The target is the FKBP-type PPIase domain of trigger factor from Methylobacterium radiotolerans: GDRVTIDFVGRIDGEEFQGGKGEGIDLELGSGSFIPGFEDQLVGAKVGDKRLVKVTFPESYGAEHLAGKDAEFDVTVTKIQAAGEA

The starting binder is a nanobody: QVQLVESGGGLVQAGGSLRLSCAASGRTIRDFDIGWYRQAPGKQRELVAAIDRGGRTGYGDFVKGRFTISRGNAKNTVYLQMNSLSVEDTAVYYCAASEIYLGNEGQFLESLMKYWGQGTQVTVSS

The predicted pose of the binder on its target:
């Protein structure tokens, strides 16, 4: 899949949480490296797109205070490298 | 802001052991996933071992049970015990930390590592 670079701010029940914010994070769409459902919601994105990404942290997640919680991430796509250009 | 300082590297004979330490300051290591990465001349940096905030660990395939990562909460330090070393383990070893909660379970993504130590050289002689 395409590689994207994103900025994001995550919230649970409307509140930002520690570790839920990042800038300049590289992601290969379809890699399975991020929380389930996160990558799928960025398919088809273009540079400058803003997406509200909704995910649930797995129940077995290593951060117990996040495990099983629904989170919303405000994501900004800052760069795209199309698949096959590598 | 967290600062990471590696120690424990050096010259060791093949078959020998070393224990690397990653001492953190500024913040508690409890807030971070911590990983050890290594880079040999001319090679890409690669994951050696990582431990997440919940205590789950992961290892690079080449480790084959020889290395163990652990947390020392009282010393705000993460350790890498390296046994049965071979010449192929010669590299600069880096400690890295991430506070970001976005990686899937069992994934220790280098791209999420925001804080890096300066590295410690490990040289294994035959």
């Amino acid at each position: 899949g395409d590689r994207v670079t994103i900025d994001f701010v995550g919230r649970i029940d409307g509140e930002e949480f520690q570790g839920g914010k990042g800038e300049g994070i590289d992601l290969e769409l379809g890699s399975g490296s991020f929380i389930p459902g996160f990558e799928d919601q960025l398919v088809g994105a273009k540079v400058g797109d803003k997406r509200l990404v909704k995910v649930t942290f797995p129940e077995s997640y290593g951060a117990e205070h996040l495990a099983g919680k629904d989170a919303e991430f405000d994501v900004t796509v800052t760069k795209i490298q199309a698949a096959g250009e590598a | 802001q967290v600062q990471l300082v590696e120690s424990g590297g050096g010259l060791v004979q093949a078959g020998g052991s070393l224990r690397l330490s990653c001492a953190a300051s500024g913040r508690t290591i409890r807030d971070f996933d911590i990983g050890w990465y290594r880079q040999a001349p001319g090679k890409q940096r690669e994951l050696v071992a990582a431990i997440d905030r919940g205590g789950r660990t992961g290892y690079g395939d080449f480790v084959k049970g020889r290395f163990t990562i652990s947390r020392g909460n009282a010393k705000n330090t993460v350790y890498l015990q390296m046994n049965s070393l071979s010449v192929e383990d010669t590299a600069v070893y880096y400690c890295a930390a991430s506070e970001i909660y976005l990686g899937n379970e069992g994934q220790f993504l280098e791209s999420l590592m925001k804080y890096w130590g300066q590295g410690t050289q490990v040289t294994v002689s035959s």

The site centres on a hydrophobic patch formed by target F8, F34, I35, F38 and F73, with Y61 alongside. The binder reaches it mainly through its CDR3 loop. Numbering is sequential along each chain.

All structures and binding outcomes here are computed, not measured, and may be mistaken. Each round edits the best binder so far, called the parent.

## Round 1: R27→K

Q: Could R27→K boost binding?

A: No, predicted binding stays level, and the parent is kept. In CDR1, arginine only grazes target Q18, and lysine makes no lasting contact, so little seems at stake.

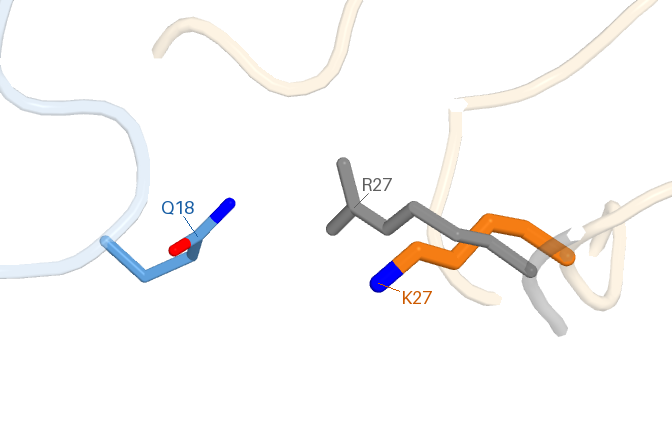
R27→K beside target Q18, with the old side chain gray, the new one orange and target residues blue. These views use one predicted model apiece and draw its polar contacts as dashes; the text goes by what most predictions agree on, which may be fewer bonds.

## Round 2: I100→V, L102→Y

Q: Does the I100→V, L102→Y variant bind worse than the parent?

A: Yes, it is predicted to be far worse. In the parent's CDR3, I100 touches target F8 and L102 fills the hydrophobic patch. Tyrosine may be too bulky and polar there, but the variant cannot be placed reliably.

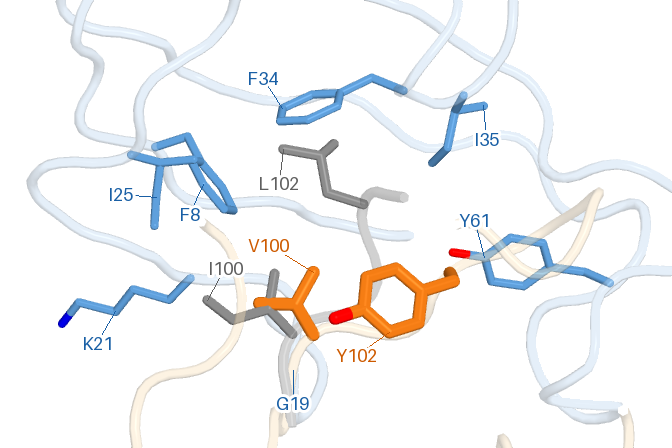
I100→V and L102→Y overlaid on the parent's pose, near target F8 and F34.

## Round 3: R56→D, Y101→R

Q: After R56→D and Y101→R, does the binder attach better?

A: No, it is expected to attach less well. R56 in CDR2 hydrogen-bonds to target S60's backbone, while Y101 rests against target Y61, A63 and L66. Losing either could matter, though the new arrangement is uncertain.

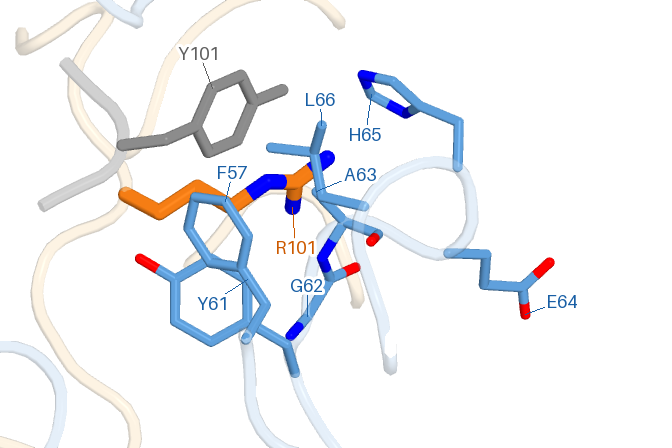
Y101→R overlaid on the parent's pose, near target Y61 and L66.

## Round 4: G54→D, Y101→P

Q: How do G54→D and Y101→P change binding?

A: They erode predicted binding, and no dependable pose emerges. G54 in CDR2 only brushes target G62. Proline lacks the aromatic ring and could disturb Y101's backbone hydrogen bond with target G19.

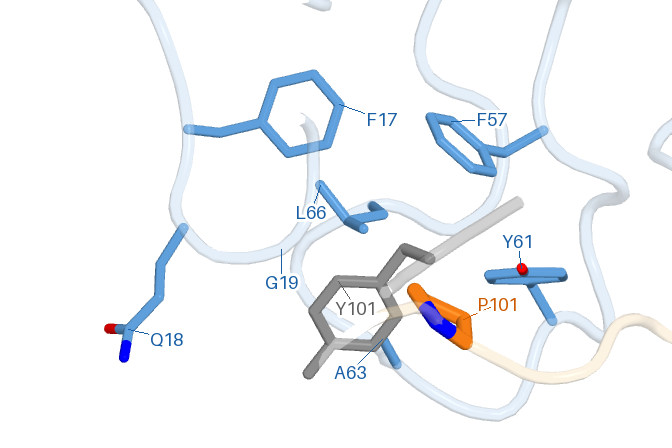
Y101→P overlaid on the parent's pose, near target G19 and Y61.

## Round 5: I100→E, G103→P

Q: Could I100→E with G103→P strengthen binding?

A: No, predicted binding falls. The variant's geometry is unclear, but glutamate would bring charge beside target F8, and proline may strain the backbone where G103 hydrogen-bonds to target Y61.

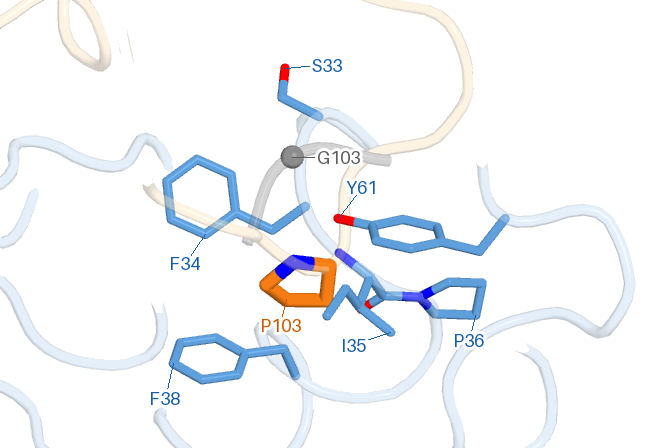
G103→P overlaid on the parent's pose, near target F34 and Y61.

## Round 6: G54→D, Y101→R

Q: Is the G54→D, Y101→R variant a weaker binder?

A: Yes, it is modelled as weaker, with no settled pose. Both edits have appeared with other partners, and losing Y101's ring is the common thread.

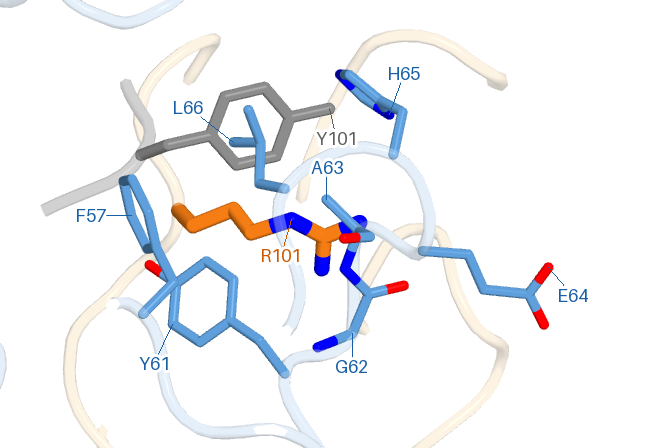
Y101→R overlaid on the parent's pose, near target A63 and H65.

## Round 7: Y101→D

Q: Does the binder attach better with Y101→D alone?

A: No, it is predicted to attach less well, which isolates position 101. Its contacts are uncertain, but a short, charged aspartate probably cannot replace the ring against target Y61 and L66.

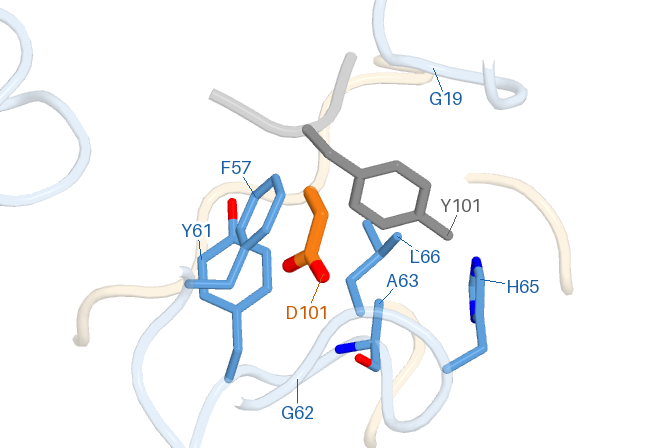
Y101→D overlaid on the parent's pose, near target Y61 and L66.

## Round 8: L109→G

Q: What does L109→G do to binding?

A: It leaves predicted binding about as is, and the parent stays. This CDR3 leucine leans on target S33 and F34, whereas glycine holds no steady contact. The contacts do not explain why that loss is tolerated.

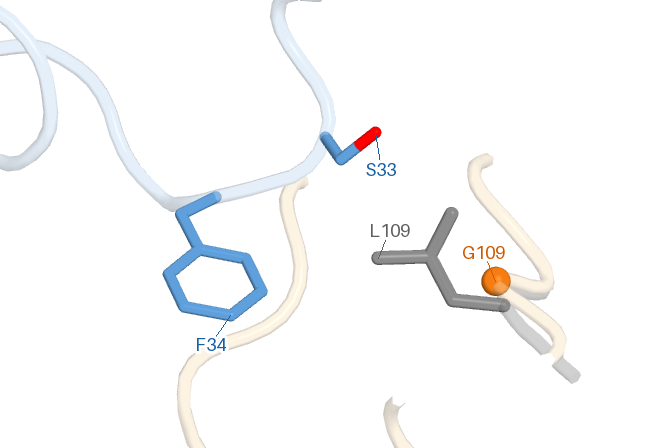
L109→G beside target S33 and F34.

## Round 9: N104→Y

Q: Could N104→Y improve binding?

A: No, computed binding stays level, so the edit is dropped. Tyrosine keeps the backbone bond with target S33 but loses the hydrogen bond to G32 and the contact with F34. New packing against target P58 may compensate.

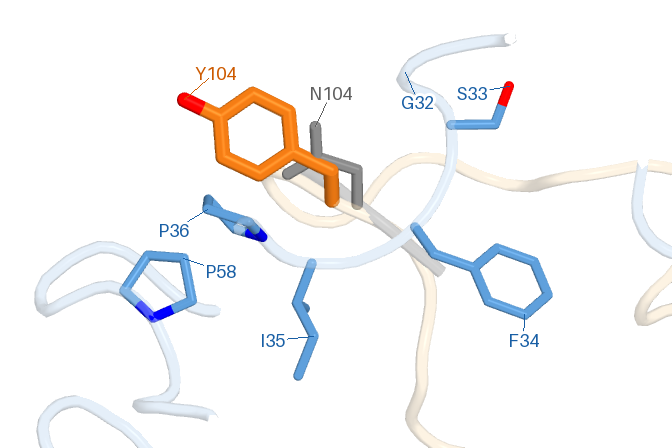
N104→Y among target G32, S33, P36 and P58.

## Round 10: Y101→W, L109→T

Q: Is the Y101→W, L109→T variant worse than the parent?

A: No, it is predicted to bind far better and becomes the parent. Tryptophan keeps the backbone bond with target G19 and lies against Y61, A63 and L66, though no longer Q18 or H65. Its broader ring may cover this surface better.

T109 trades packing against target F34 for a hydrogen bond to S33's backbone, and binder E105 switches a bond from target S60 to G62. Neither edit is tested alone.

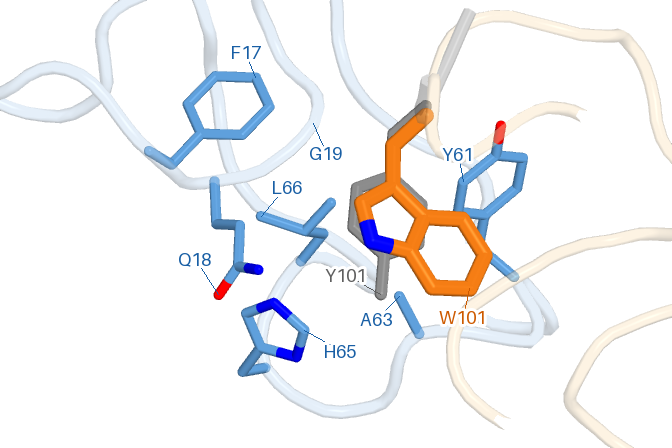
Y101→W among target G19, Y61, A63 and L66.

## Round 11: L102→I, N104→L

Q: After L102→I and N104→L, does the binder hold on better?

A: No, its predicted hold is far weaker. Isoleucine branches closer to the backbone, and it loses the packing against target I35 and the bond to Y61 that this parent's leucine makes. L104 gives up the hydrogen bond to target G32, and binder T109 loses its bond to target S33.

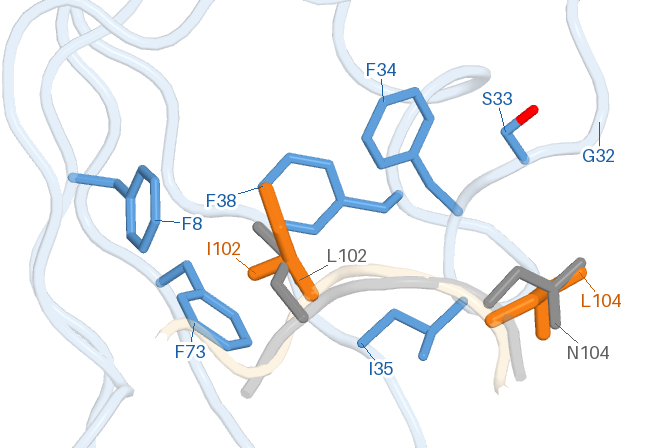
L102→I and N104→L near target G32, F34 and I35.

## Round 12: L102→V, Q107→T

Q: How do L102→V and Q107→T affect binding?

A: They weaken modelled binding. The shorter valine no longer packs against target I35 or F38, and the bond to Y61 goes. T107 gains a hydrogen bond to target S33's backbone, apparently too little to compensate.

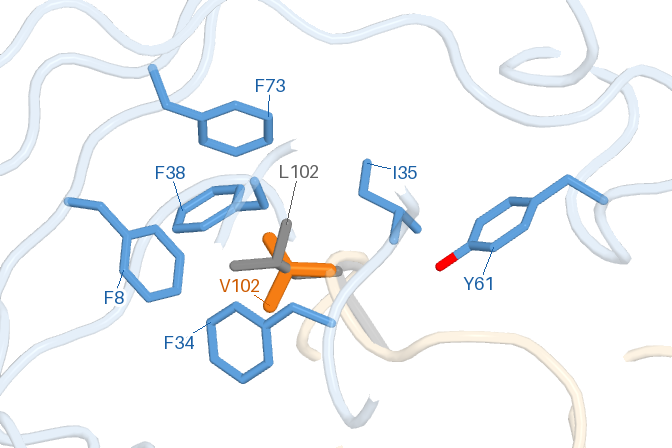
L102→V among target F8, I35, F38 and F73.

## Round 13: G103→Y, E105→M

Q: Could G103→Y with E105→M boost binding?

A: No, predicted binding drops sharply, with no trustworthy pose. Tyrosine may crowd the loop near target Y61, and methionine cannot mimic E105's hydrogen bond to target G62.

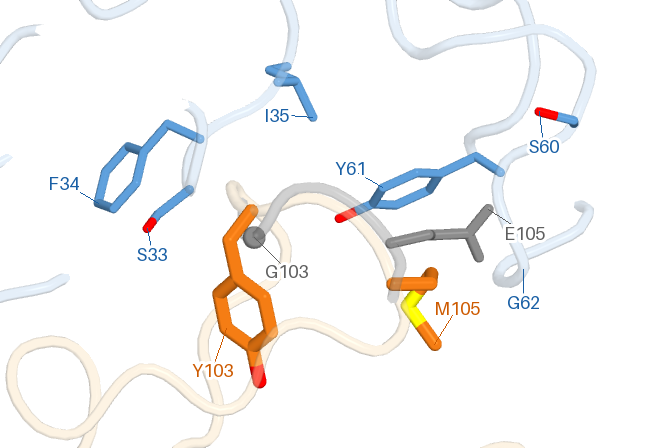
G103→Y and E105→M near target F34, Y61 and G62.

## Round 14: L102→Y, Q107→H

Q: Does the L102→Y, Q107→H variant bind less well?

A: Yes, it is expected to bind far less well, and its placement is uncertain. Q107 only skims target G32 and S33, so suspicion again falls on tyrosine in the hydrophobic patch.

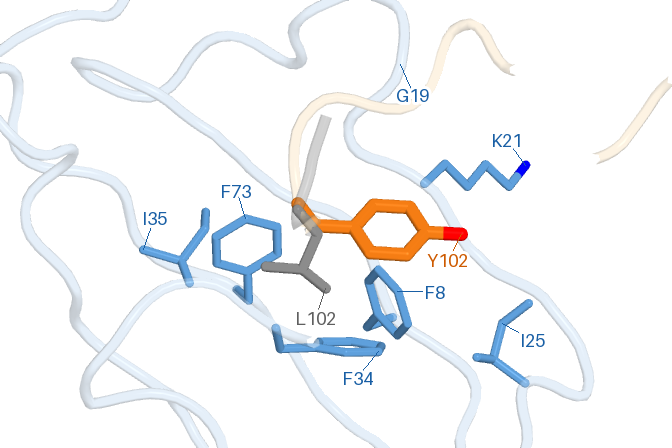
L102→Y among target F8, F34 and F73.

## Round 15: I100→F, G103→Q

Q: With I100→F and G103→Q, does the binder attach better?

A: No, predicted attachment is far poorer. Phenylalanine adds contacts with target K21 and G22, and Q103 keeps its backbone bond to target Y61, but binder L102 loses its own. The larger side chains may shift the loop.

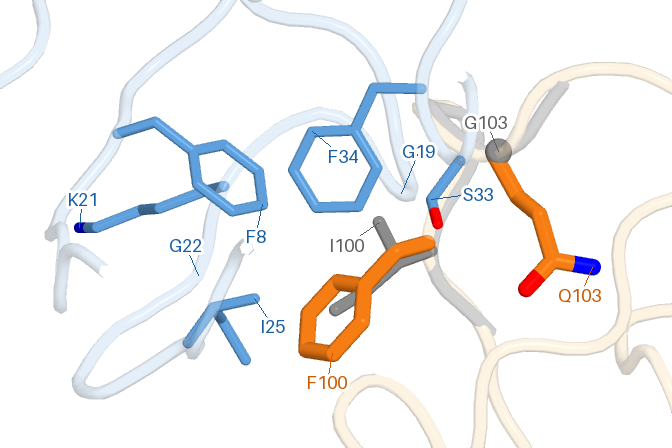
I100→F and G103→Q near target F8, K21, G22 and F34.

## Round 16: I100→T, N104→S

Q: What do I100→T and N104→S do to binding?

A: They greatly erode computed binding. Threonine keeps target F8 but loses this parent's contact with I25. Serine hydrogen-bonds to target G32 and F34 but stops packing against F34 and I35, and binder T109 loses its bond to target S33. The extra polar contact seems a poor substitute.

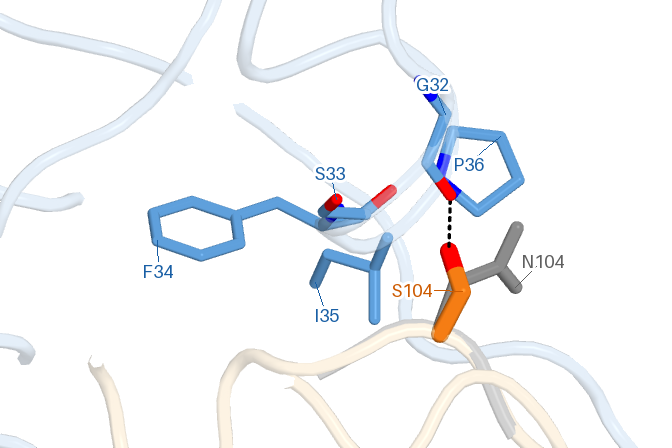
N104→S beside target G32, F34 and I35.

## Round 17: G103→A, K114→Q

Q: Could G103→A with K114→Q strengthen binding?

A: Yes, predicted binding rises, and both edits carry forward. Alanine keeps the backbone bond to target Y61 and may steady the loop with little bulk. Q114, late in CDR3, grazes target K21, where lysine had no stable contact.

Binder E105 now bonds to target S60 and Y61 instead of G62, while binder T109 loses its bond to target S33. The edits' contributions cannot be separated.

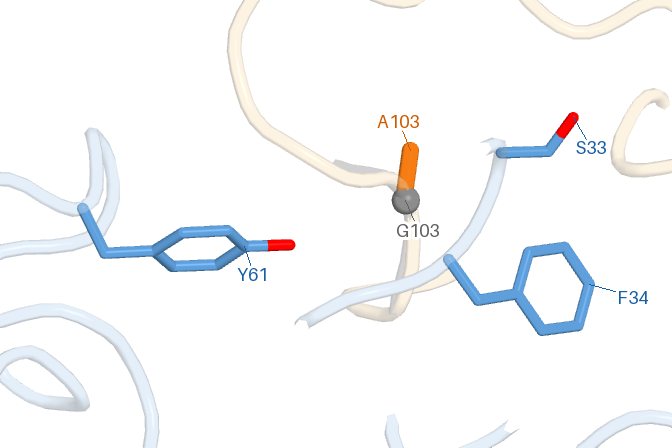
G103→A near target S33, F34 and Y61.

## Round 18: T109→L

Q: Is the T109→L variant worse than the parent?

A: No, it is predicted to bind better, and the edit is kept. Threonine now hardly reaches target S33, whereas leucine packs against S33 and F34, plausibly explaining the gain. Since glycine was tolerated in round 8, leucine's value may depend on the surrounding loop.

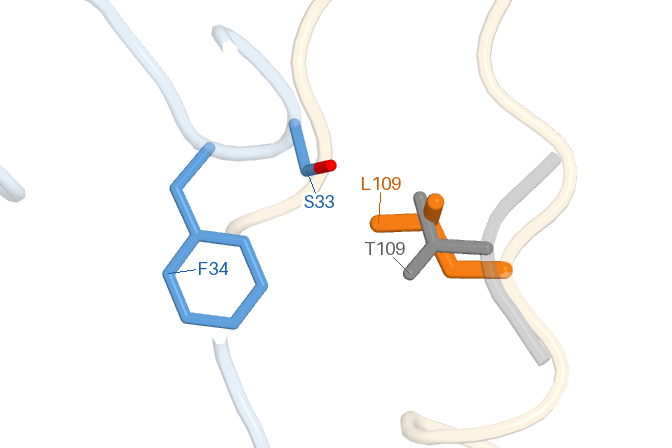
T109→L beside target S33 and F34.

## What this target wants

The best design comes from round 18 and carries Y101→W, G103→A and K114→Q: QVQLVESGGGLVQAGGSLRLSCAASGRTIRDFDIGWYRQAPGKQRELVAAIDRGGRTGYGDFVKGRFTISRGNAKNTVYLQMNSLSVEDTAVYYCAASEIWLANEGQFLESLMQYWGQGTQVTVSS

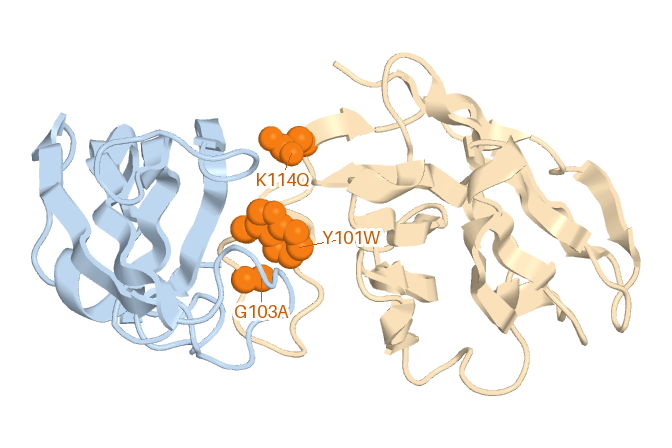
The final complex, with the target pale blue, the binder pale orange and side chains that differ from the start as orange spheres.

This design is predicted to bind far better than the start, through a confidently modelled CDR3 interface. The predictions favor a large aromatic, preferably tryptophan, at binder position 101 against target Y61, A63 and L66, and leucine at 102 in the phenylalanine-rich patch.

Around those binder anchors, they favor isoleucine at 100, a small residue at 103, hydrogen-bonding asparagine at 104 (tyrosine is tolerated in the starting design) and, in the final loop, leucine at 109.

They disfavor charge or proline at 101, tyrosine or beta-branched residues at 102, and bulk or proline at 103. Most of these preferences are inferred from paired edits, so they remain tentative for any single position.